Researcher: A histidine borders a largely hydrophobic site on our target, a glycosyltransferase from Staphylococcus coagulans.

The target sequence is MINAIFNPNMHVFINIGRYDYQKGHDKLIAAFEKVYLENPNVFLIMICPHGPLRSQTIQWVRESVARENIVILGGLTNPYALLKHCDAFVLSSNYEGLGLVVYESLAVGTDAITVNLKETTAYLDNQQAIVVDNNVEGIEQGMQLKISCTYKLNPFDFDVYDRKSVEEFESVFKS

The starting minibinder is MISKTKLAIEVFALLIDPKSEESKKDLKILKDLFFEKDGNNYKKKDEISDEAIEIGIKLIKKQSGDEDVLI

The predicted pose of the binder on its target:
């Protein structure tokens, strides 16, 4: 929680991803708008370092009824330093490989809301994250569920995650 | 026009993820403009002057190099 900036009843959502069709920012913003219209004590932080849809994504935010409660930040050296201060990470991607950012969110103790992508949810047993349909309504429902605080998530197995992260890192350097 | 909350988030992000050693002076100015001590922590100032906002925007844009970064 960013307590230095917000009052305690604000719900702060964060997405981290390039300005790219892959990341589904249009679905994210549309879902957030629906949540905002029902509960204005919500905020969306988007960390977008670069990408081909920069101008379009900025325009989607500018046109949003919720625009005063959405901020786009440029790239950070360590975006997870900000992530740990937020209430939930939201993955809205149209597709992912492993979707490692979901697991990194869980590793820093931040709840995750993720669209249902088979590769991304492979290690999420028994509701370790809020998994939703990959559409605007599903993402909205995930955010509303987070706000209600009426859900219970099971612990995430960081040992499995740590091993997998190391293997991927080594693979990139050896290929 | 520009939300004080959005400015504070931009400053907070820069404070927790500094871009360079040269930015340390600017970051100290930004911290003092937007935040005040609250024990061992910081909180956003309740009142931020128009002059502080103008200086803050200038310094944030300097870090980003992007005229549109403050939406």
């Amino acid at each position: 929680m960013i307590n230095a900036i917000f009052n305690p009843n604000m719900h702060v959502f964060i997405n981290i991803g390039r300005y790219d069709y892959q990341k589904g920012h249009d679905k994210l913003i549309a879902a957030f708008e629906k949540v905002y219209l029902e509960n204005p004590n919500v905020f969306l932080i988007m960390i977008c370092p670069h990408g081909p849809l920069r101008s379009q994504t900025i325009q989607w935010v500018r046109e949003s009824v919720a625009r005063e409660n959405i901020v786009i930040l440029g790239g950070l050296t360590n975006p997870y330093a900000l992530l740990k201060h937020c209430d939930a990470f939201v993955l809205s991607s149209n597709y992912e490989g492993l979707g490692l950012v979901v697991y990194e969110s869980l590793a820093v103790g931040t709840d995750a809301i993720t669209v249902n992508l088979k590769e991304t949810t492979a290690y999420l047993d028994n509701q370790q994250a809020i998994v939703v349909d990959n559409n605007v309504e599903g993402i909205e429902q995930g955010m509303q569920l987070k706000i209600s605080c009426t859900y219970k998530l099971n612990p995430f197995d960081f040992d499995v995650y740590d091993r997998k992260s190391v293997e991927e890192f080594e693979s990139v350097f050896k290929s | 026009m520009i939300s004080k909350t959005k400015l504070a988030i931009e400053v907070f992000a820069l404070l927790i993820d500094p871009k360079s050693e040269e930015s340390k002076k600017d970051l100290k100015i930004l911290k003092d403009l937007f935040f005040e001590k609250d024990g061992n922590n910081y909180k956003k100032k309740d009142e931020i002057s128009d002059e502080a906002i103008e200086i803050g925007i200038k310094l944030i844009k300097k870090q980003s190099g992007d005229e549109d970064v403050l939406i």

Modeller: All structures and binding effects here are computed predictions, not experimental findings. The binder's first helix lies across the site, flanked by its strands and tail.

Researcher: The first trial gives the binder methionine in place of Phe35, leucine in place of Lys43 and glutamate in place of Asp66. What happens?

Modeller: Predicted affinity decreases sharply. Originally, strand residue Phe35 touches target Ala4 and Ile5, and tail residue Asp66 pairs with target Arg54. The variant cannot be placed reliably, leaving the cause unclear.

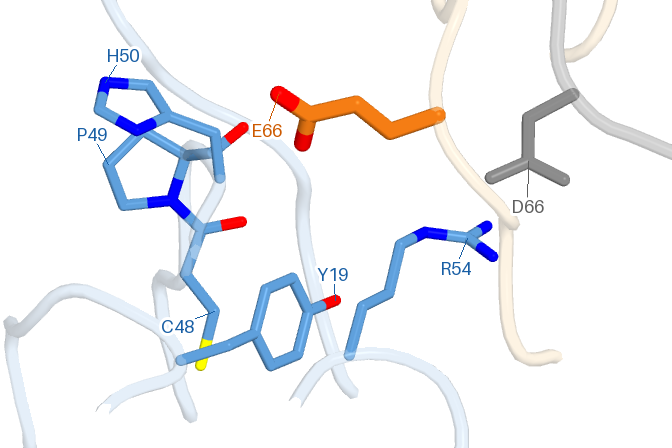
Glutamate (orange) in place of Asp66 (gray), overlaid on the earlier pose, with target residues including His50 and Arg54 in blue. Here and below, any dashes link polar atoms that lie close in one sampled model; the text counts only contacts that most of the models share.

Researcher: What about asparagine in place of Pro18, leucine in place of Gln63 and valine in place of Ile71?

Modeller: Predicted binding is improved, and this becomes the parent sequence. The terminal isoleucine touches only target Ile58, whereas valine also reaches Val61 and Ile72, suggesting a better hydrophobic fit. The other edits make little or no contact but may contribute.

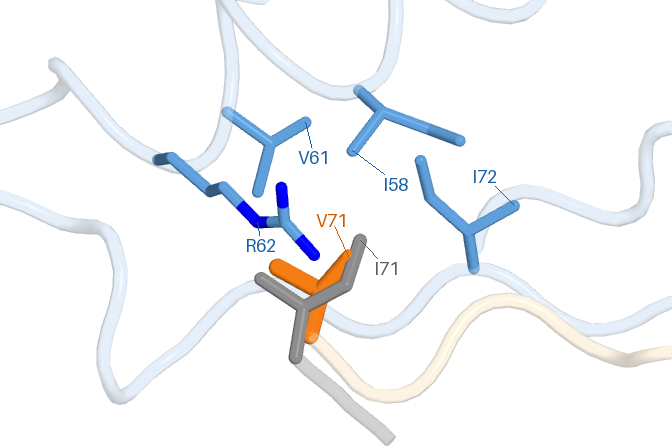
Valine in place of Ile71, with target Ile58, Val61 and Ile72.

Researcher: And valine in place of Ile2, isoleucine in place of Glu10 and tyrosine in place of Phe12?

Modeller: These are predicted to impair binding. On the first helix, isoleucine adds target Val71, while tyrosine hydrogen-bonds to target His85 but loses Met1 and Leu82. Binder Ile9 loses target Ile5 and Val71, perhaps outweighing the gains.

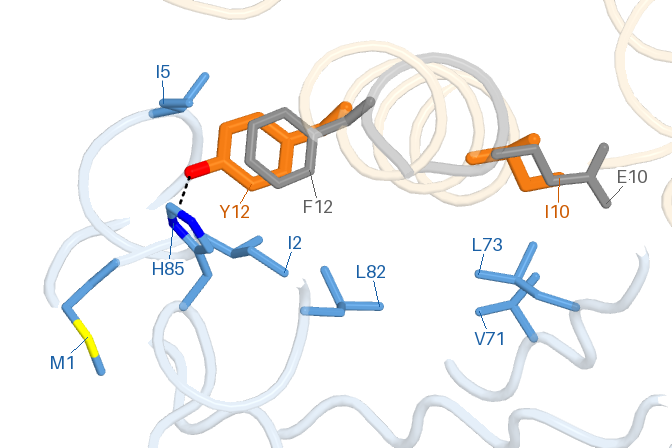
Tyrosine in place of Phe12 and isoleucine in place of Glu10, with target Leu73 and His85.

Researcher: Suppose valine in place of Ile2 and isoleucine in place of Glu10 accompany lysine in place of Ile57?

Modeller: Predicted binding is reduced. The lysine, on the third helix, makes no lasting contact, and binder Ile9 loses the same partners. That casts suspicion on the two shared edits without separating them.

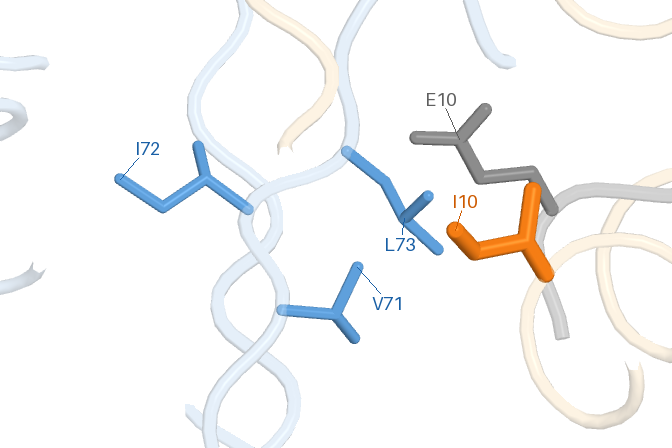
Isoleucine in place of Glu10, with target Val71 and Leu73.

Researcher: How about proline in place of Lys6, isoleucine in place of Leu63 and alanine in place of Val69?

Modeller: Predicted affinity decreases. Binder Lys6 hydrogen-bonds to the target backbone at Arg67 and Ile70. Proline touches target Phe43 and Val71 but cannot donate those bonds, and may strain the first helix.

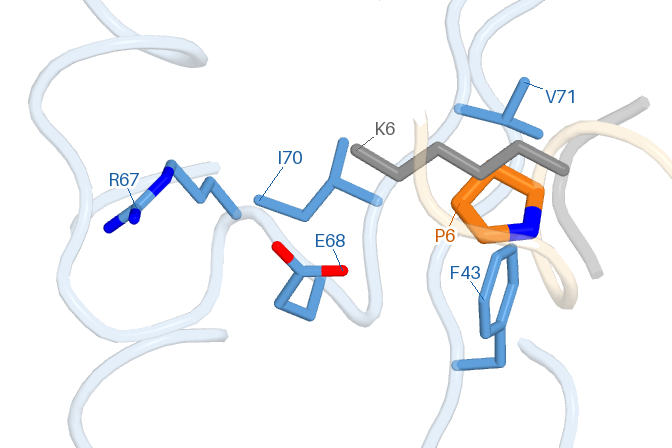
Proline in place of Lys6, with target Phe43, Arg67 and Ile70.

Researcher: Next, methionine in place of Ile9, aspartate in place of Glu10 and glutamate in place of binder Val71?

Modeller: Predicted binding is greatly reduced, and the binder shifts. Methionine gains target Ile2 but loses Ile5 and Val71. The terminal glutamate trades hydrophobic packing for a salt bridge to target Arg62, possibly a poor exchange.

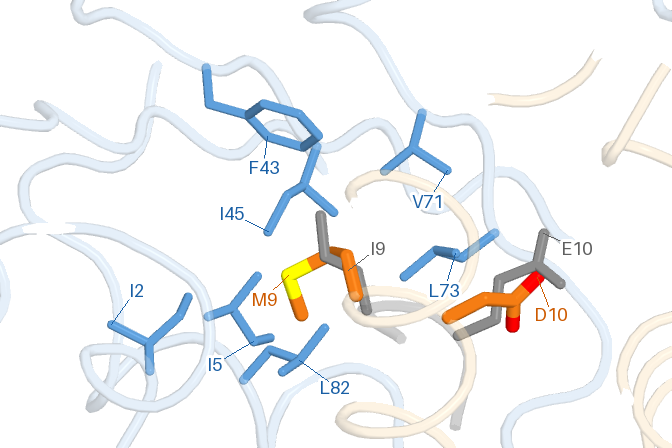
Methionine in place of Ile9 and aspartate in place of Glu10, with target Phe43 and Leu73.

Researcher: What of phenylalanine in place of Lys4, methionine in place of Glu10 and tyrosine in place of Phe12?

Modeller: Predicted affinity increases, making this the parent sequence. Methionine spans target Val71 and Leu73. Tyrosine hydrogen-bonds to target His85, this time keeping Leu82 and adding Ala4. Binder Phe4 has no steady partner. Flexible methionine may suit this helix better than branched isoleucine, though no edit is isolated.

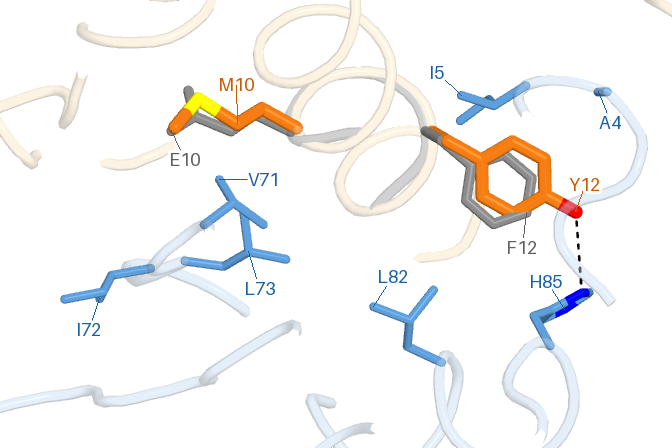
Tyrosine in place of Phe12 and methionine in place of Glu10, with target Leu73 and His85.

Researcher: Then isoleucine in place of Tyr12, alanine in place of Asn18 and phenylalanine in place of Lys44?

Modeller: Predicted affinity decreases steeply. Isoleucine loses target Leu82 and His85, probably lacking the ring's reach. On the binder's second strand, position 44 loses its backbone hydrogen bond to target Ala4.

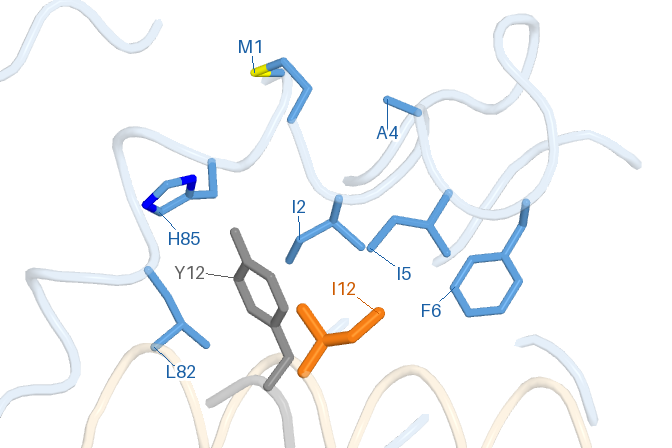
Isoleucine in place of Tyr12, with target Ile5, Phe6 and His85.

Researcher: And glutamate in place of Tyr12, valine in place of Leu14 and leucine in place of Asp68?

Modeller: This is predicted to impair binding severely. Glutamate loses target Leu82 and His85 and brings charge beside hydrophobic side chains. In the tail, leucine meets target Leu73, but the salt bridges to target Arg54 disappear.

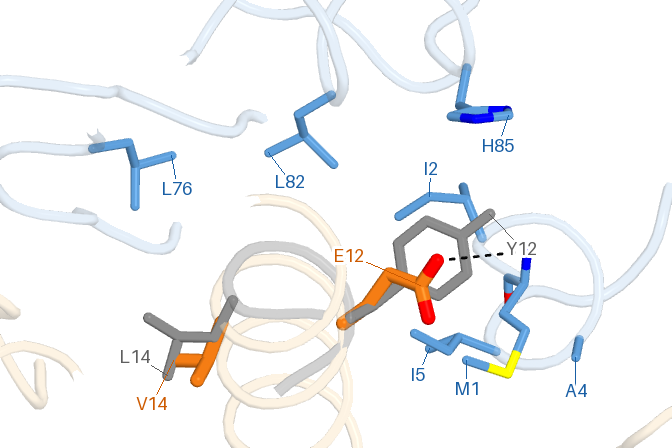
Glutamate in place of Tyr12 and valine in place of Leu14, with target Leu76 and His85.

Researcher: What follows from serine in place of Ala13, glutamate in place of Lys19 and isoleucine in place of binder Val71?

Modeller: A large decrease in predicted affinity. Polar serine, on the first helix, touches target Leu73 instead of Leu76. Glutamate cannot donate the loop lysine's hydrogen bond to the backbone of target Gly75. Neither terminal residue makes steady contact in this comparison.

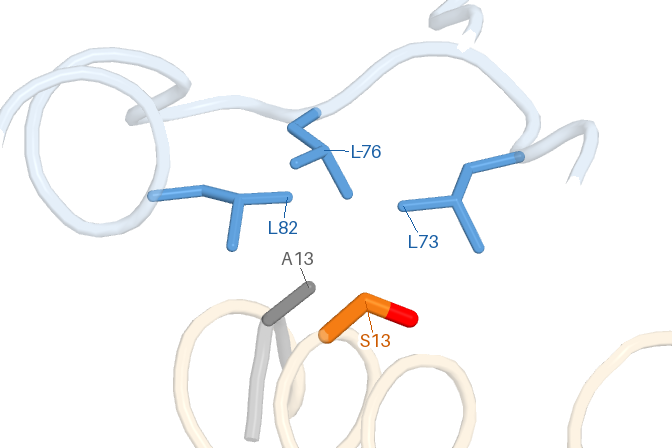
Serine in place of Ala13, with target Leu73, Leu76 and Leu82.

Researcher: Consider glutamate in place of binder Met10, glutamine in place of Tyr12 and proline in place of Asn18.

Modeller: Predicted binding is much reduced. Glutamate loses target Val71, and glutamine retains only target Ile2 and Ile5. Both polar replacements probably cover less hydrophobic surface.

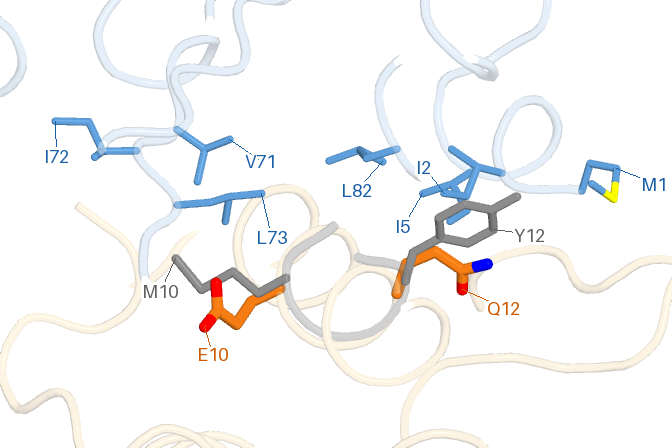
Glutamine in place of Tyr12 and glutamate in place of Met10, with target Ile5 and Leu73.

Researcher: How about phenylalanine in place of binder Met10, aspartate in place of Tyr12 and tyrosine in place of Phe35?

Modeller: Predicted affinity decreases greatly. Phenylalanine keeps methionine's partners, but short, charged aspartate only grazes target Ile2 and Ile5. The binder's strands also loosen: position 35 loses its packing, and Lys44 its backbone bond.

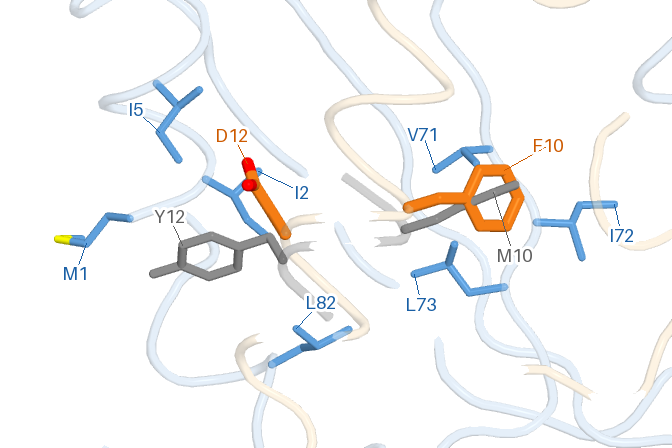
Aspartate in place of Tyr12 and phenylalanine in place of Met10, with target Ile5 and Leu73.

Researcher: And phenylalanine in place of Ile9, glutamate in place of Ile16 and asparagine in place of Asp17?

Modeller: Together they are predicted to impair binding strongly. Bulkier phenylalanine loses target Ile5, Val71 and Leu73. Glutamate gives up the helix's packing against target Ala81, Leu82 and His85, while asparagine, in the following loop, loses the hydrogen bonds to target Thr77.

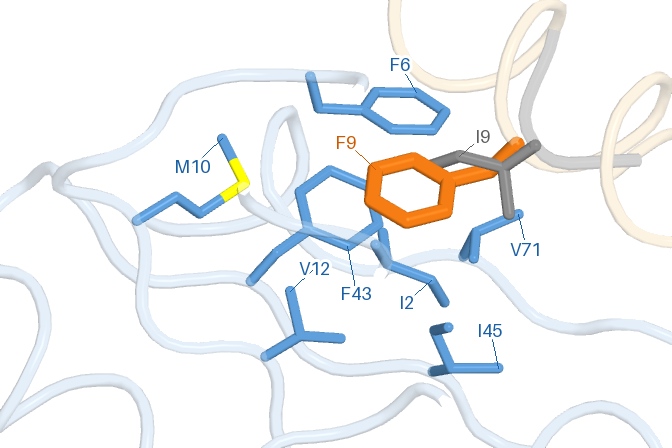
Phenylalanine in place of Ile9, with target Phe6, Phe43 and Ile45.

Researcher: What about tryptophan in place of Lys6, isoleucine in place of Ala8 and tyrosine in place of Lys44?

Modeller: Predicted binding is sharply reduced. Hydrogen bonds to the target backbone at Ala4, Arg67 and Ile70 vanish, and the binder moves, perhaps to accommodate the added bulk.

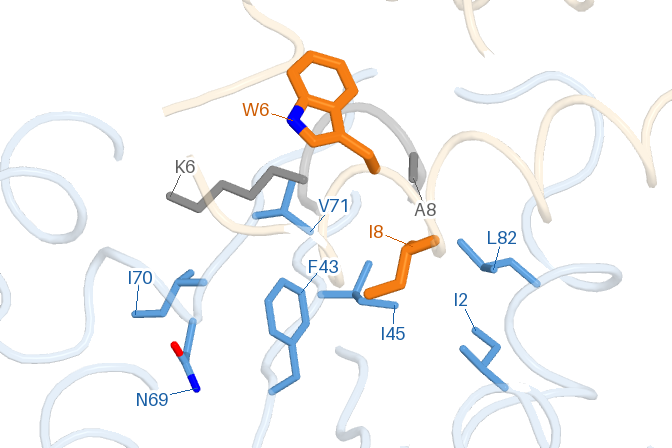
Tryptophan in place of Lys6 and isoleucine in place of Ala8, with target Phe43 and Ile70.

Researcher: Suppose the binder has valine in place of Ile2, valine in place of Glu36 and asparagine in place of Asp38?

Modeller: Predicted affinity increases, and this becomes the parent sequence. These positions, in the opening loop and first strand, have no steady target contacts before or after, so the cause is unclear. Elsewhere, binder Leu14 gains target Leu76, binder Ser64 meets target Gly75, and binder Glu67 takes over from Asp66 in pairing with target Arg54.

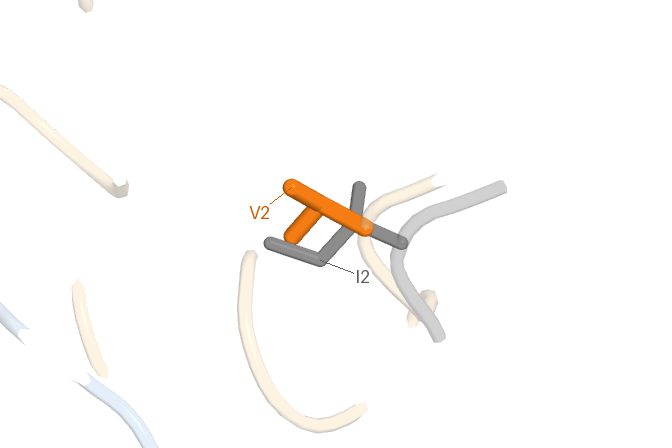
Valine in place of binder Ile2, with no target residue near enough to show.

Researcher: And leucine in place of Tyr12, phenylalanine in place of Tyr42 and isoleucine in place of binder Val71?

Modeller: Predicted binding is greatly reduced, with the binder repositioned. Leucine loses target Ala4, Leu82 and His85, suggesting that hydrophobicity alone is insufficient there. Strand position 42 still only brushes target Ala4, and the terminal isoleucine loses target Arg62.

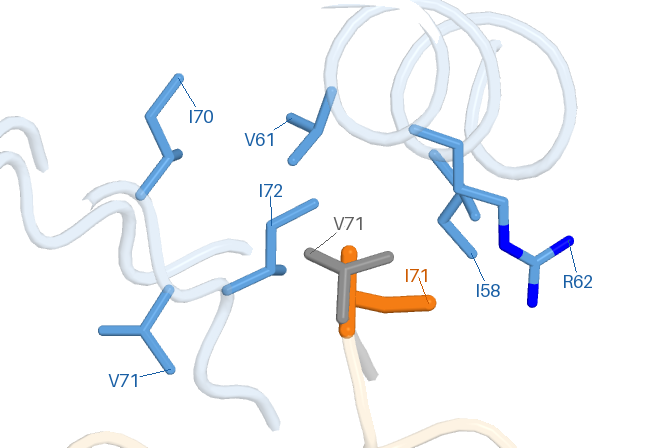
Isoleucine in place of binder Val71, with target Ile58, Val61 and Arg62.

Researcher: Which design fares best overall?

Modeller: The one from the fifteenth trial, with predicted binding far improved over the start. It carries Val2, Phe4, Met10, Tyr12, Asn18, Val36, Asn38, Leu63 and Val71.

Its sequence is MVSFTKLAIMVYALLIDNKSEESKKDLKILKDLFFVKNGNNYKKKDEISDEAIEIGIKLIKKLSGDEDVLV

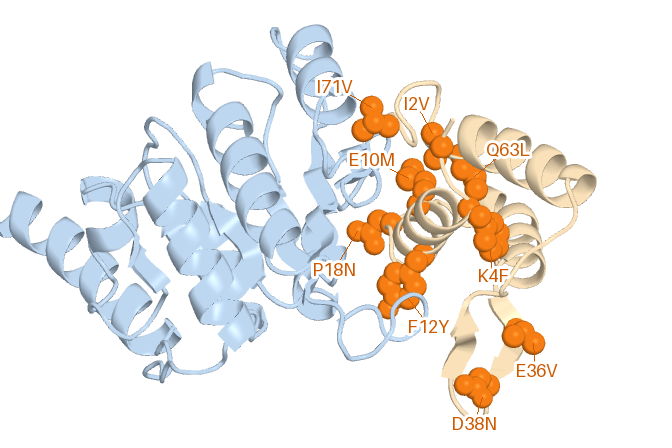
The final complex, with the target pale blue, the binder pale orange and side chains differing from the start as orange spheres.

Researcher: What does this target want from a binder?

Modeller: Since edits come in groups, individual preferences are inferences. The predictions favor a hydrophobic face on the binder's first helix: Ile9 against target Phe6 and Phe43, Met10 against target Leu73, small Ala13 against target Leu76, and Ile16 against target Leu82. Position 12 appears to need an aromatic ring, with tyrosine also bonding to target His85.

Around that face, they favor binder Lys6, Asp17 and Lys19 for hydrogen bonds to the target backbone, with Phe35 and the Lys44 backbone holding target Ala4. The tail does best with an acidic residue near target Arg54 and a terminal valine beside target Ile58.

They disfavor nonaromatic residues at binder position 12, proline or tryptophan at 6, longer or bulkier side chains at 9, aromatics at 44, and negative charge at 16 or 71.